The target is a phosphoesterase.

Target sequence: MAEEVAMLFGVVSDTHGYFQPGLRKLFKGVDHILHAGDIDSQSVMAALEEIAPVTAVHGNVDRGLLAARYPAWLDMEVEGHRLLLVHRGGRVLQAEPTLAAILRRICPDIVVYGHTHRAQAGWEGSIYSFNPGLGGRPRLGIRPSAGLLVVEPGRVEGTIHML

Starting nanobody, numbered sequentially along the chain: QVQLVESGGGLVQAGGSLRLSCAASGRTDRIKAMGWFRQAPGKERDIVAAIYIYIPATYYADSVKGRFTISRDNAKNTVYLQMNSLKPEDTAVYYCNAELLLTPDSEDYESWGQGTQVTVSS

Predicted structure:
């Protein structure tokens, strides 16, 4: 077999205009960063791109240029997996009608989402579901977090890291 | 500054094929993704396909999956769109787009080509 190199993604969501300084250390050496929405400021995106190239979707609080620039959801094929990036995700097996329609259309292997501010990583049937949690300022009862996602042929593995 | 030049458009019969090219020049080190959008008369400009520079990832719109293939020549900063099994609904002006890395000194986040007409006759 040719040498297989795992793709390492930094995953962050719901930054709400605040760049967590711990992201520089956590994301050091990632190949790419995924932002699952609720960006609120282009300064967050610029700071993330000092670390690695960023792909993002917009969320509920993203208006004006951010909503125009970033799609509501996107999919990509990476290392033989179909990855769906969407802000308003949730439990894949109990998906609300809008998400369920996207899932049927795209048939993803990986769903990266945000919105709930609750970190989650794991398989739901044949789909790997990954929410990096709240990436911005601490909120009452919610510690900030972000994720690392390894993607290679036949393997998907994510980890959640408190900030 | 990033400059994009498209080529390869034209008139083709339904079921035929075309290959579009987009050559990038200038600050190509700023490019993180390249892709194709299209705009039919009276319609909004819609994404068709994209390819990422720093990871082996692609995107295709549903309407073109299985028919169109995006590829990249790393040495020439050029992306191609191979369009097979063309349909009249594919008729549009096709625009090359480059998504740029954000920097503190610039708010430019993308660059566009001038567009190339694709016309698919029935």

Every structure and outcome here is computed, and none is measured.

Binder residues Y54 (CDR2) and L101 (CDR3) both rest on target P53. Is the Y54L/L101M mutant a stronger binder, a weaker binder, or unchanged?

Prediction: A much weaker binder, with no reliable pose, so the starting design remains the parent sequence. The fit around target P53 may depend on either original side chain.

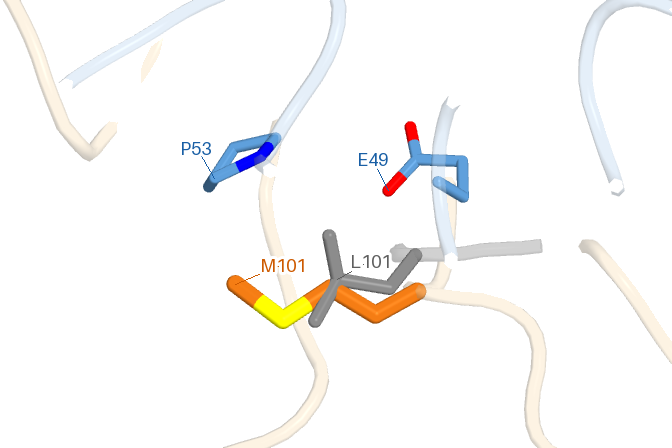
L101M near target E49 and P53, with the old side chain gray, the new one orange and the target's residues blue. These views use one predicted model apiece and draw its polar contacts as dashes; a bond that most other predictions lack is treated as absent in the text.

Consider P56V, at a CDR2 proline lying against target M7. Does it raise, lower, or preserve binding?

Prediction: It roughly preserves binding and is not kept. Valine only grazes target M7, E77, V78 and E79, apparently offering no advantage over proline.

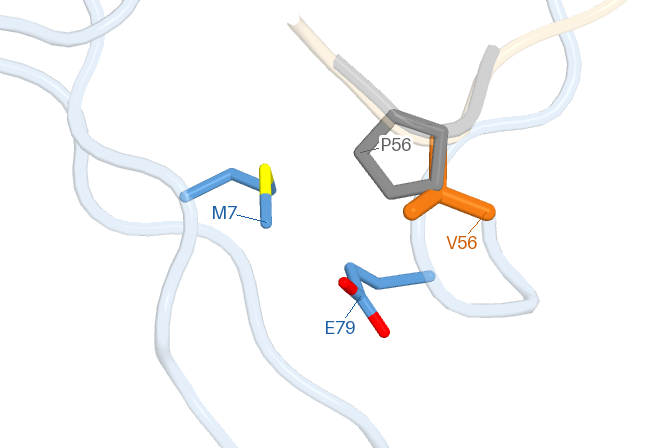
P56V near target M7 and E79.

In CDR2, Y52 contacts target M76, and P56 contacts target M7. Does Y52N/P56R tend to improve or spoil binding?

Prediction: It tends to spoil it badly and is discarded. No dependable pose emerges. Losing an aromatic ring against methionine is a plausible cause, though this mutant cannot separate the edits.

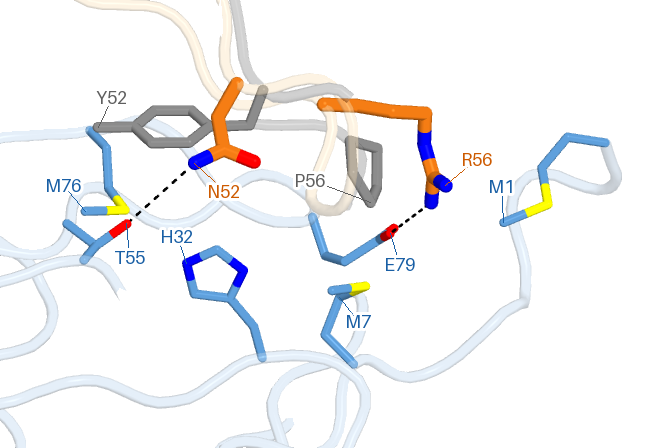
Y52N and P56R near target M7, H32, M76 and E79.

Y109 in CDR3 leans on target R69. Should I prioritize Y109E when choosing binders to make?

Prediction: No, computed binding falls sharply, and the binder cannot be placed with confidence. Glutamate could pair with arginine in principle, but its charge seems a poor substitute for the ring's broad packing surface.

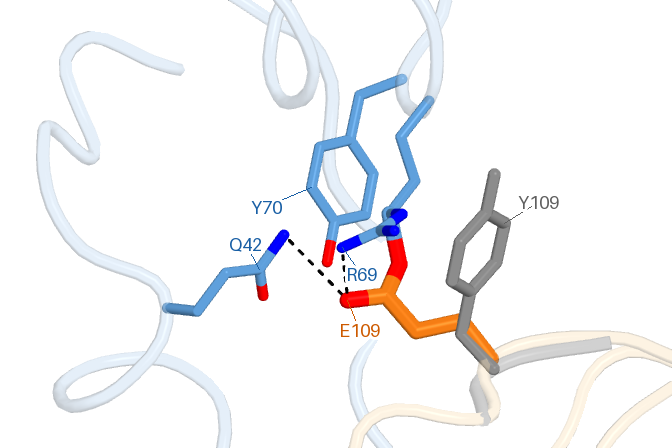
Y109E near target Q42, R69 and Y70.

Binder P56 touches target M7, while L102 in CDR3 meets target helix residues M45 and A46 and hydrogen-bonds through its backbone to target E49. Would P56R/L102A tighten or loosen the grip?

Prediction: Tighten it, and this mutant becomes the parent sequence. R56 contacts target E3 and forms a salt bridge with target E79. A102 keeps leucine's contacts, and binder P104 now reaches target A46. Charge pairing, a less crowded CDR3, or both may help. Since arginine is tolerated here, Y52N looks the likelier cause of the earlier loss.

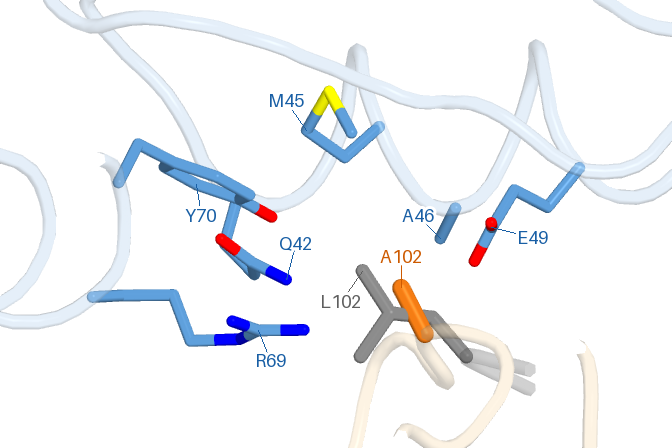
L102A near target M45, A46 and E49.

A33 in CDR1 has no stable contact with the target. Where does A33V belong: stronger binder, weaker binder, or no change?

Prediction: Stronger binder, and the edit joins the parent sequence. Valine makes no lasting target contact either, so the contacts do not explain the gain.

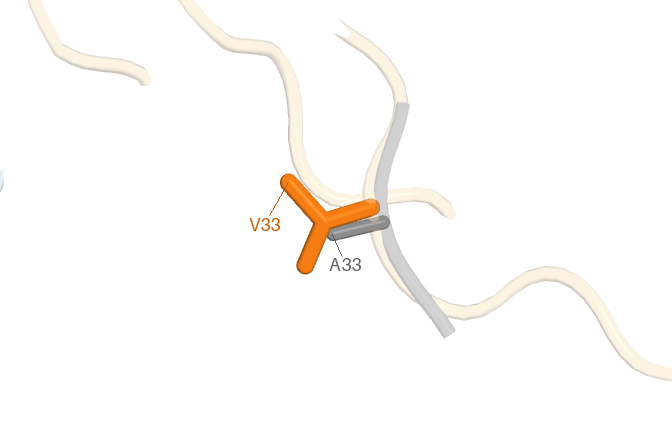
A33V, with no target residue near enough to draw.

In CDR2, R56 now only brushes target V5, M7 and E77 through E79, while A57 sits against target V78. Does R56K/A57K raise, lower, or preserve binding?

Prediction: It lowers binding greatly and is dropped. In a shifted pose, K56 forms a salt bridge with target E77, and K57 forms one with target D75 while touching target L74. However, binder K32, Y52 and I55 leave target P53, M76 and M7, respectively. The new charge pairs apparently cannot make up for the rearranged packing.

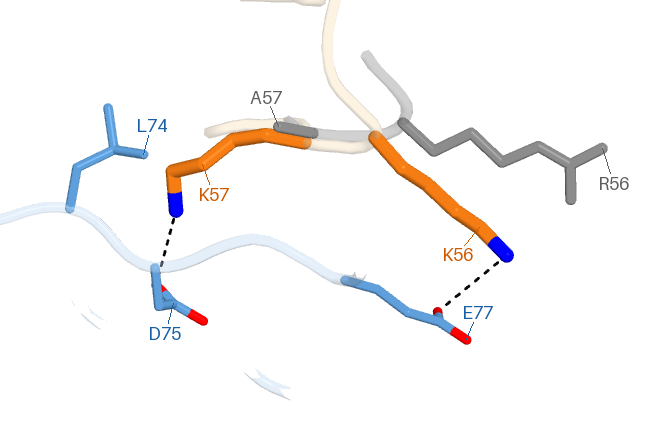
R56K and A57K in overlay, near target L74, D75 and E77.

Binder A57 touches target V78, and its neighbor T58 shares a backbone hydrogen bond with target strand residue E77. Does A57H/T58V tend to improve or spoil binding?

Prediction: It spoils binding severely, leaving no credible pose, and is not kept. Histidine may be too bulky beside the strand. Valine retains the backbone groups needed for the bond but could alter the loop's shape.

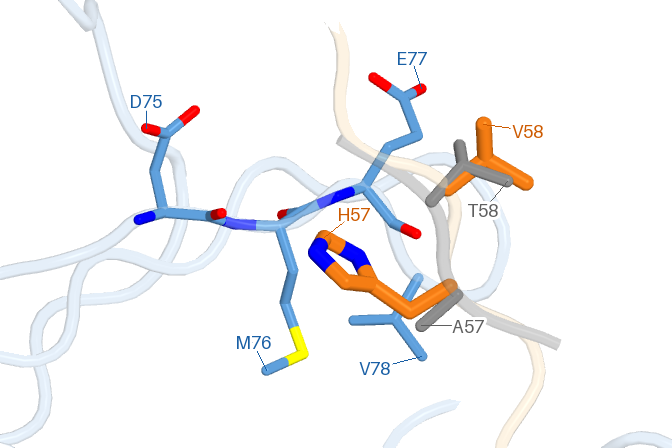
A57H and T58V in overlay, near target D75 through V78.

E99 in CDR3 makes no consistent target contact. Should I prioritize E99L?

Prediction: There is no particular reason to, as modelled binding is about the same, and the parent sequence keeps E99. Leucine also finds no steady partner in this pose.

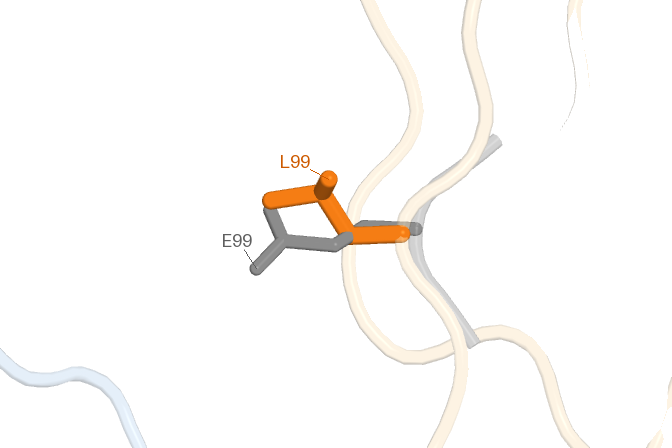
E99L, with no target residue near enough to draw.

Binder R56 skims the target around M7 and E79, while A102 rests on target E49 and bonds to it through the backbone. Would R56K/A102G tighten or loosen the grip?

Prediction: Loosen it greatly, so neither edit is kept. The pose is uncertain. Glycine may make CDR3 too flexible to hold its hydrogen bond, but R56K also appears in an earlier weakened mutant and could share the blame.

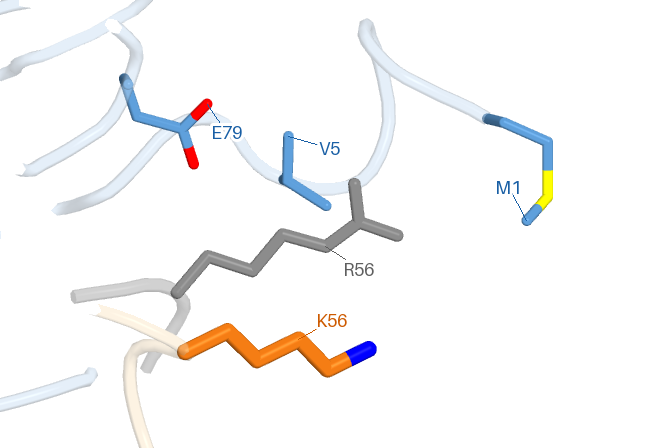
R56K in overlay, near target M1, V5 and E79.

In CDR3, L101 contacts target P53, and Y109 contacts target R69. Is L101F/Y109R a stronger binder, a weaker binder, or unchanged?

Prediction: A far weaker binder, without a reliable pose, and it is set aside. Arginine could repel target R69, and phenylalanine could crowd target P53.

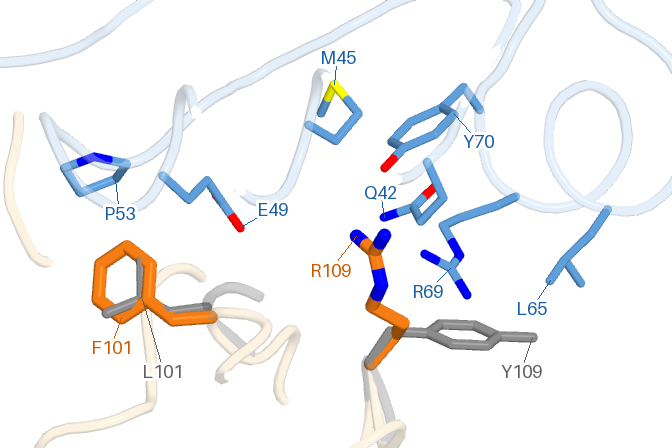
L101F and Y109R in overlay, near target E49, P53, R69 and Y70.

Consider Y52D, which replaces the CDR2 ring lying on target M76. Does it raise, lower, or preserve binding?

Prediction: It lowers binding sharply, with no convincing pose, so Y52 stays. This single edit shows that the position matters. Like asparagine earlier, aspartate is short and polar, and probably covers this hydrophobic patch poorly.

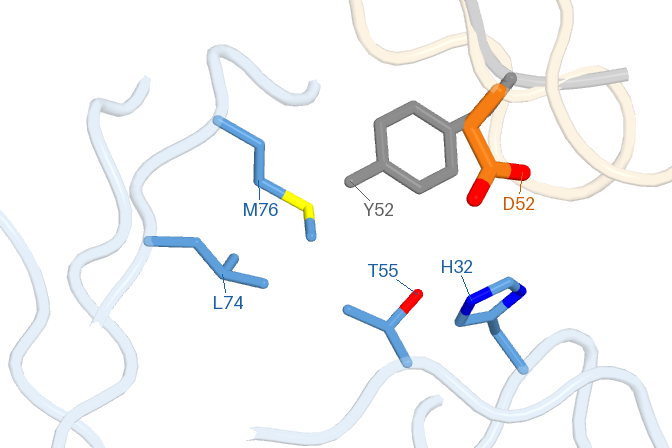
Y52D in overlay, near target H32, T55, L74 and M76.

I55 in CDR2 nestles among target M7, F9, D31 and H32, while R56 lightly touches the area around target E79. Does I55T/R56G tend to improve or spoil binding?

Prediction: It tends to spoil it badly and is discarded. No trustworthy pose remains. Threonine may be too polar for this partly hydrophobic site, and glycine may slacken the loop.

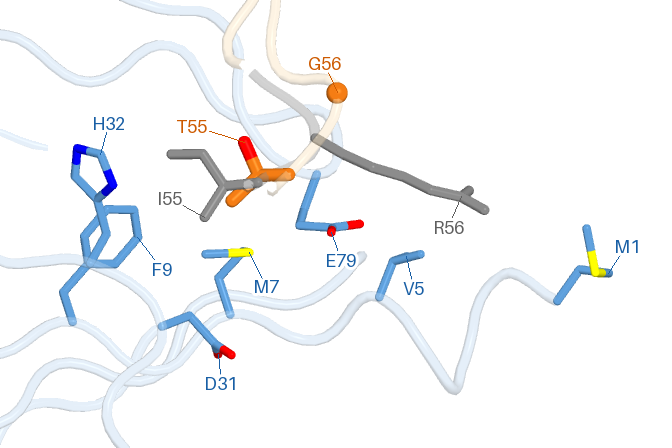
I55T and R56G in overlay, near target M7, F9, H32 and E79.

E110 in CDR3 has no persistent partner on the target. Should I prioritize E110D?

Prediction: Not especially, since expected binding hardly changes, and E110 stays. Aspartate keeps the charge and likewise lacks a partner. Binder Y52 gains a contact with target H32, to no evident benefit.

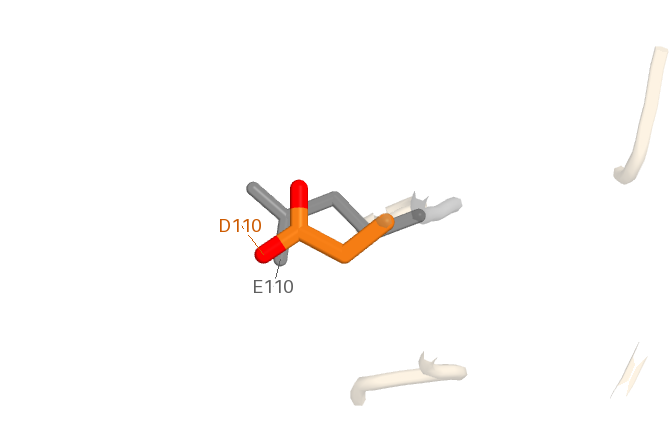
E110D, with no target residue near enough to draw.

Binder I55 lies against target M7, F9, D31 and H32, whereas E99 has no steady contact. Would I55V/E99L tighten or loosen the grip?

Prediction: Tighten it, and both edits enter the parent sequence. The pose shifts, placing V55 on target H32 and M76, and L99 on target R69 and Y70. Binder K32 leaves target P53 and hydrogen-bonds to target Y70, Y52 moves from target M76 to L74, and Y54 reaches target H32. Binder T58 loses its backbone bond to target E77.

Because E99L alone is about neutral, the gain seems to need I55V, by itself or in partnership. The shorter, still hydrophobic valine may let the binder settle where leucine becomes useful.

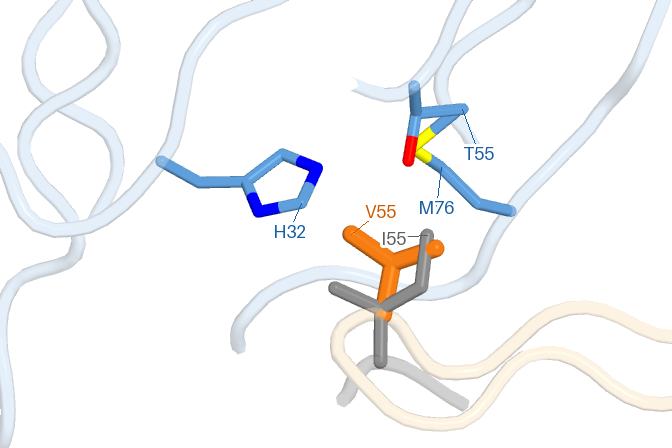
I55V in overlay, near target H32, T55 and M76.

In CDR2, V55 contacts target H32 and M76, and T58 just grazes target L74. Where does V55I/T58R belong: stronger binder, weaker binder, or no change?

Prediction: Much weaker binder, and the parent sequence stands. The pose shifts, returning I55 to target M7, F9, D31 and H32, while R58 restores the backbone bond to target E77. Binder R56 pairs with target E79, but K32, Y52 and Y54 lose their newly gained target partners. Isoleucine may favor the earlier arrangement, although the added arginine could also contribute to the drop.

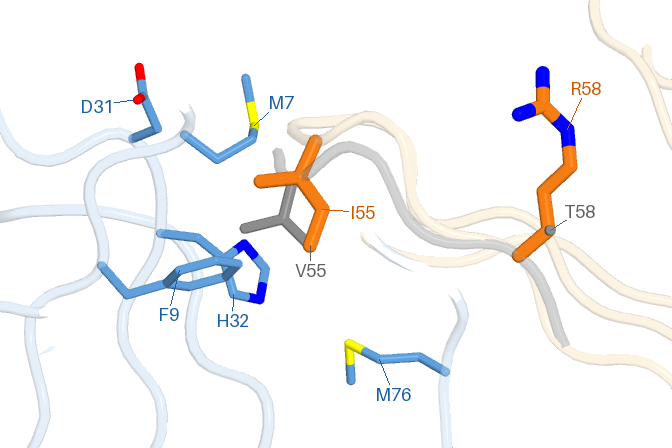
V55I and T58R in overlay, near target M7, F9, H32 and M76.

Binder R56 lies against target E77, bonded backbone to backbone, while A102 touches target M45 and A46 and bonds to target E49. Does R56Y/A102S raise, lower, or preserve binding?

Prediction: It lowers binding greatly, gives no dependable pose, and is dropped. Tyrosine removes a positive charge beside an acidic stretch, and serine adds polarity against a nonpolar helix surface. Either could be responsible.

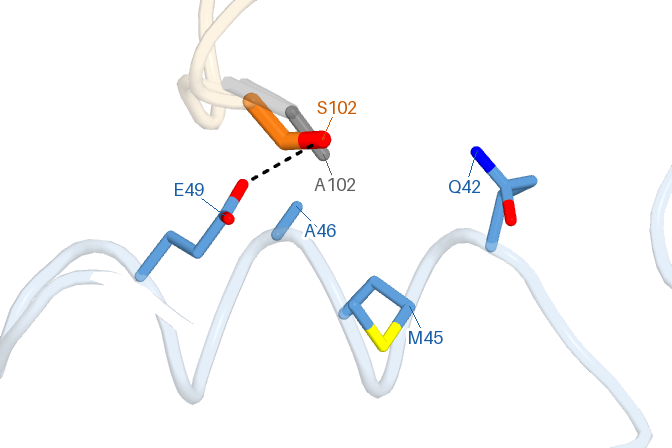
A102S near target Q42, M45, A46 and E49.

The best design overall carries A33V, I55V, P56R, E99L and L102A. It is predicted to bind far better than the starting nanobody, with a confidently modelled interface.

Final sequence: QVQLVESGGGLVQAGGSLRLSCAASGRTDRIKVMGWFRQAPGKERDIVAAIYIYVRATYYADSVKGRFTISRDNAKNTVYLQMNSLKPEDTAVYYCNALLLATPDSEDYESWGQGTQVTVSS

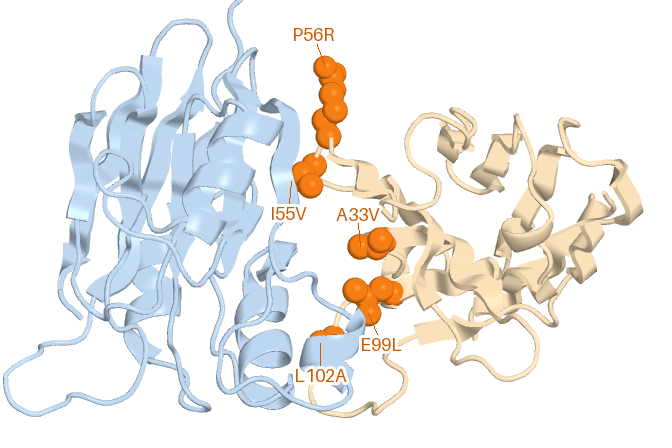
The final complex, with the target pale blue, the binder pale orange and the side chains that differ from the start as orange spheres.

The predictions favor a CDR2 that covers the target's strands with aromatic and small hydrophobic side chains: Y52 on target T55 and L74, Y54 on target H32 and P53, and V55 and A57 around target M76. They also favor arginine at binder position 56, beside target E77, although its gain comes only in a paired edit.

In CDR3, they favor leucines at 99 and 101, against target R69/Y70 and E49/P53 respectively, alanine at 102 against the target helix, and tyrosine at 109, which ends up on target Q42. Valine at binder position 33 helps without a steady contact. Salt bridges join binder K32, D62 and E110 to target E49, R105 and R69, respectively, though the edits do not test their value.

The predictions disfavor replacing binder Y52 or Y109 with acidic residues. Less certainly, because the evidence comes from paired edits, they argue against changing binder Y54 or L101, and against a polar residue at 55, bulk at 57, or glycine at 56 or 102. A new salt bridge is not expected to be enough if it displaces good packing.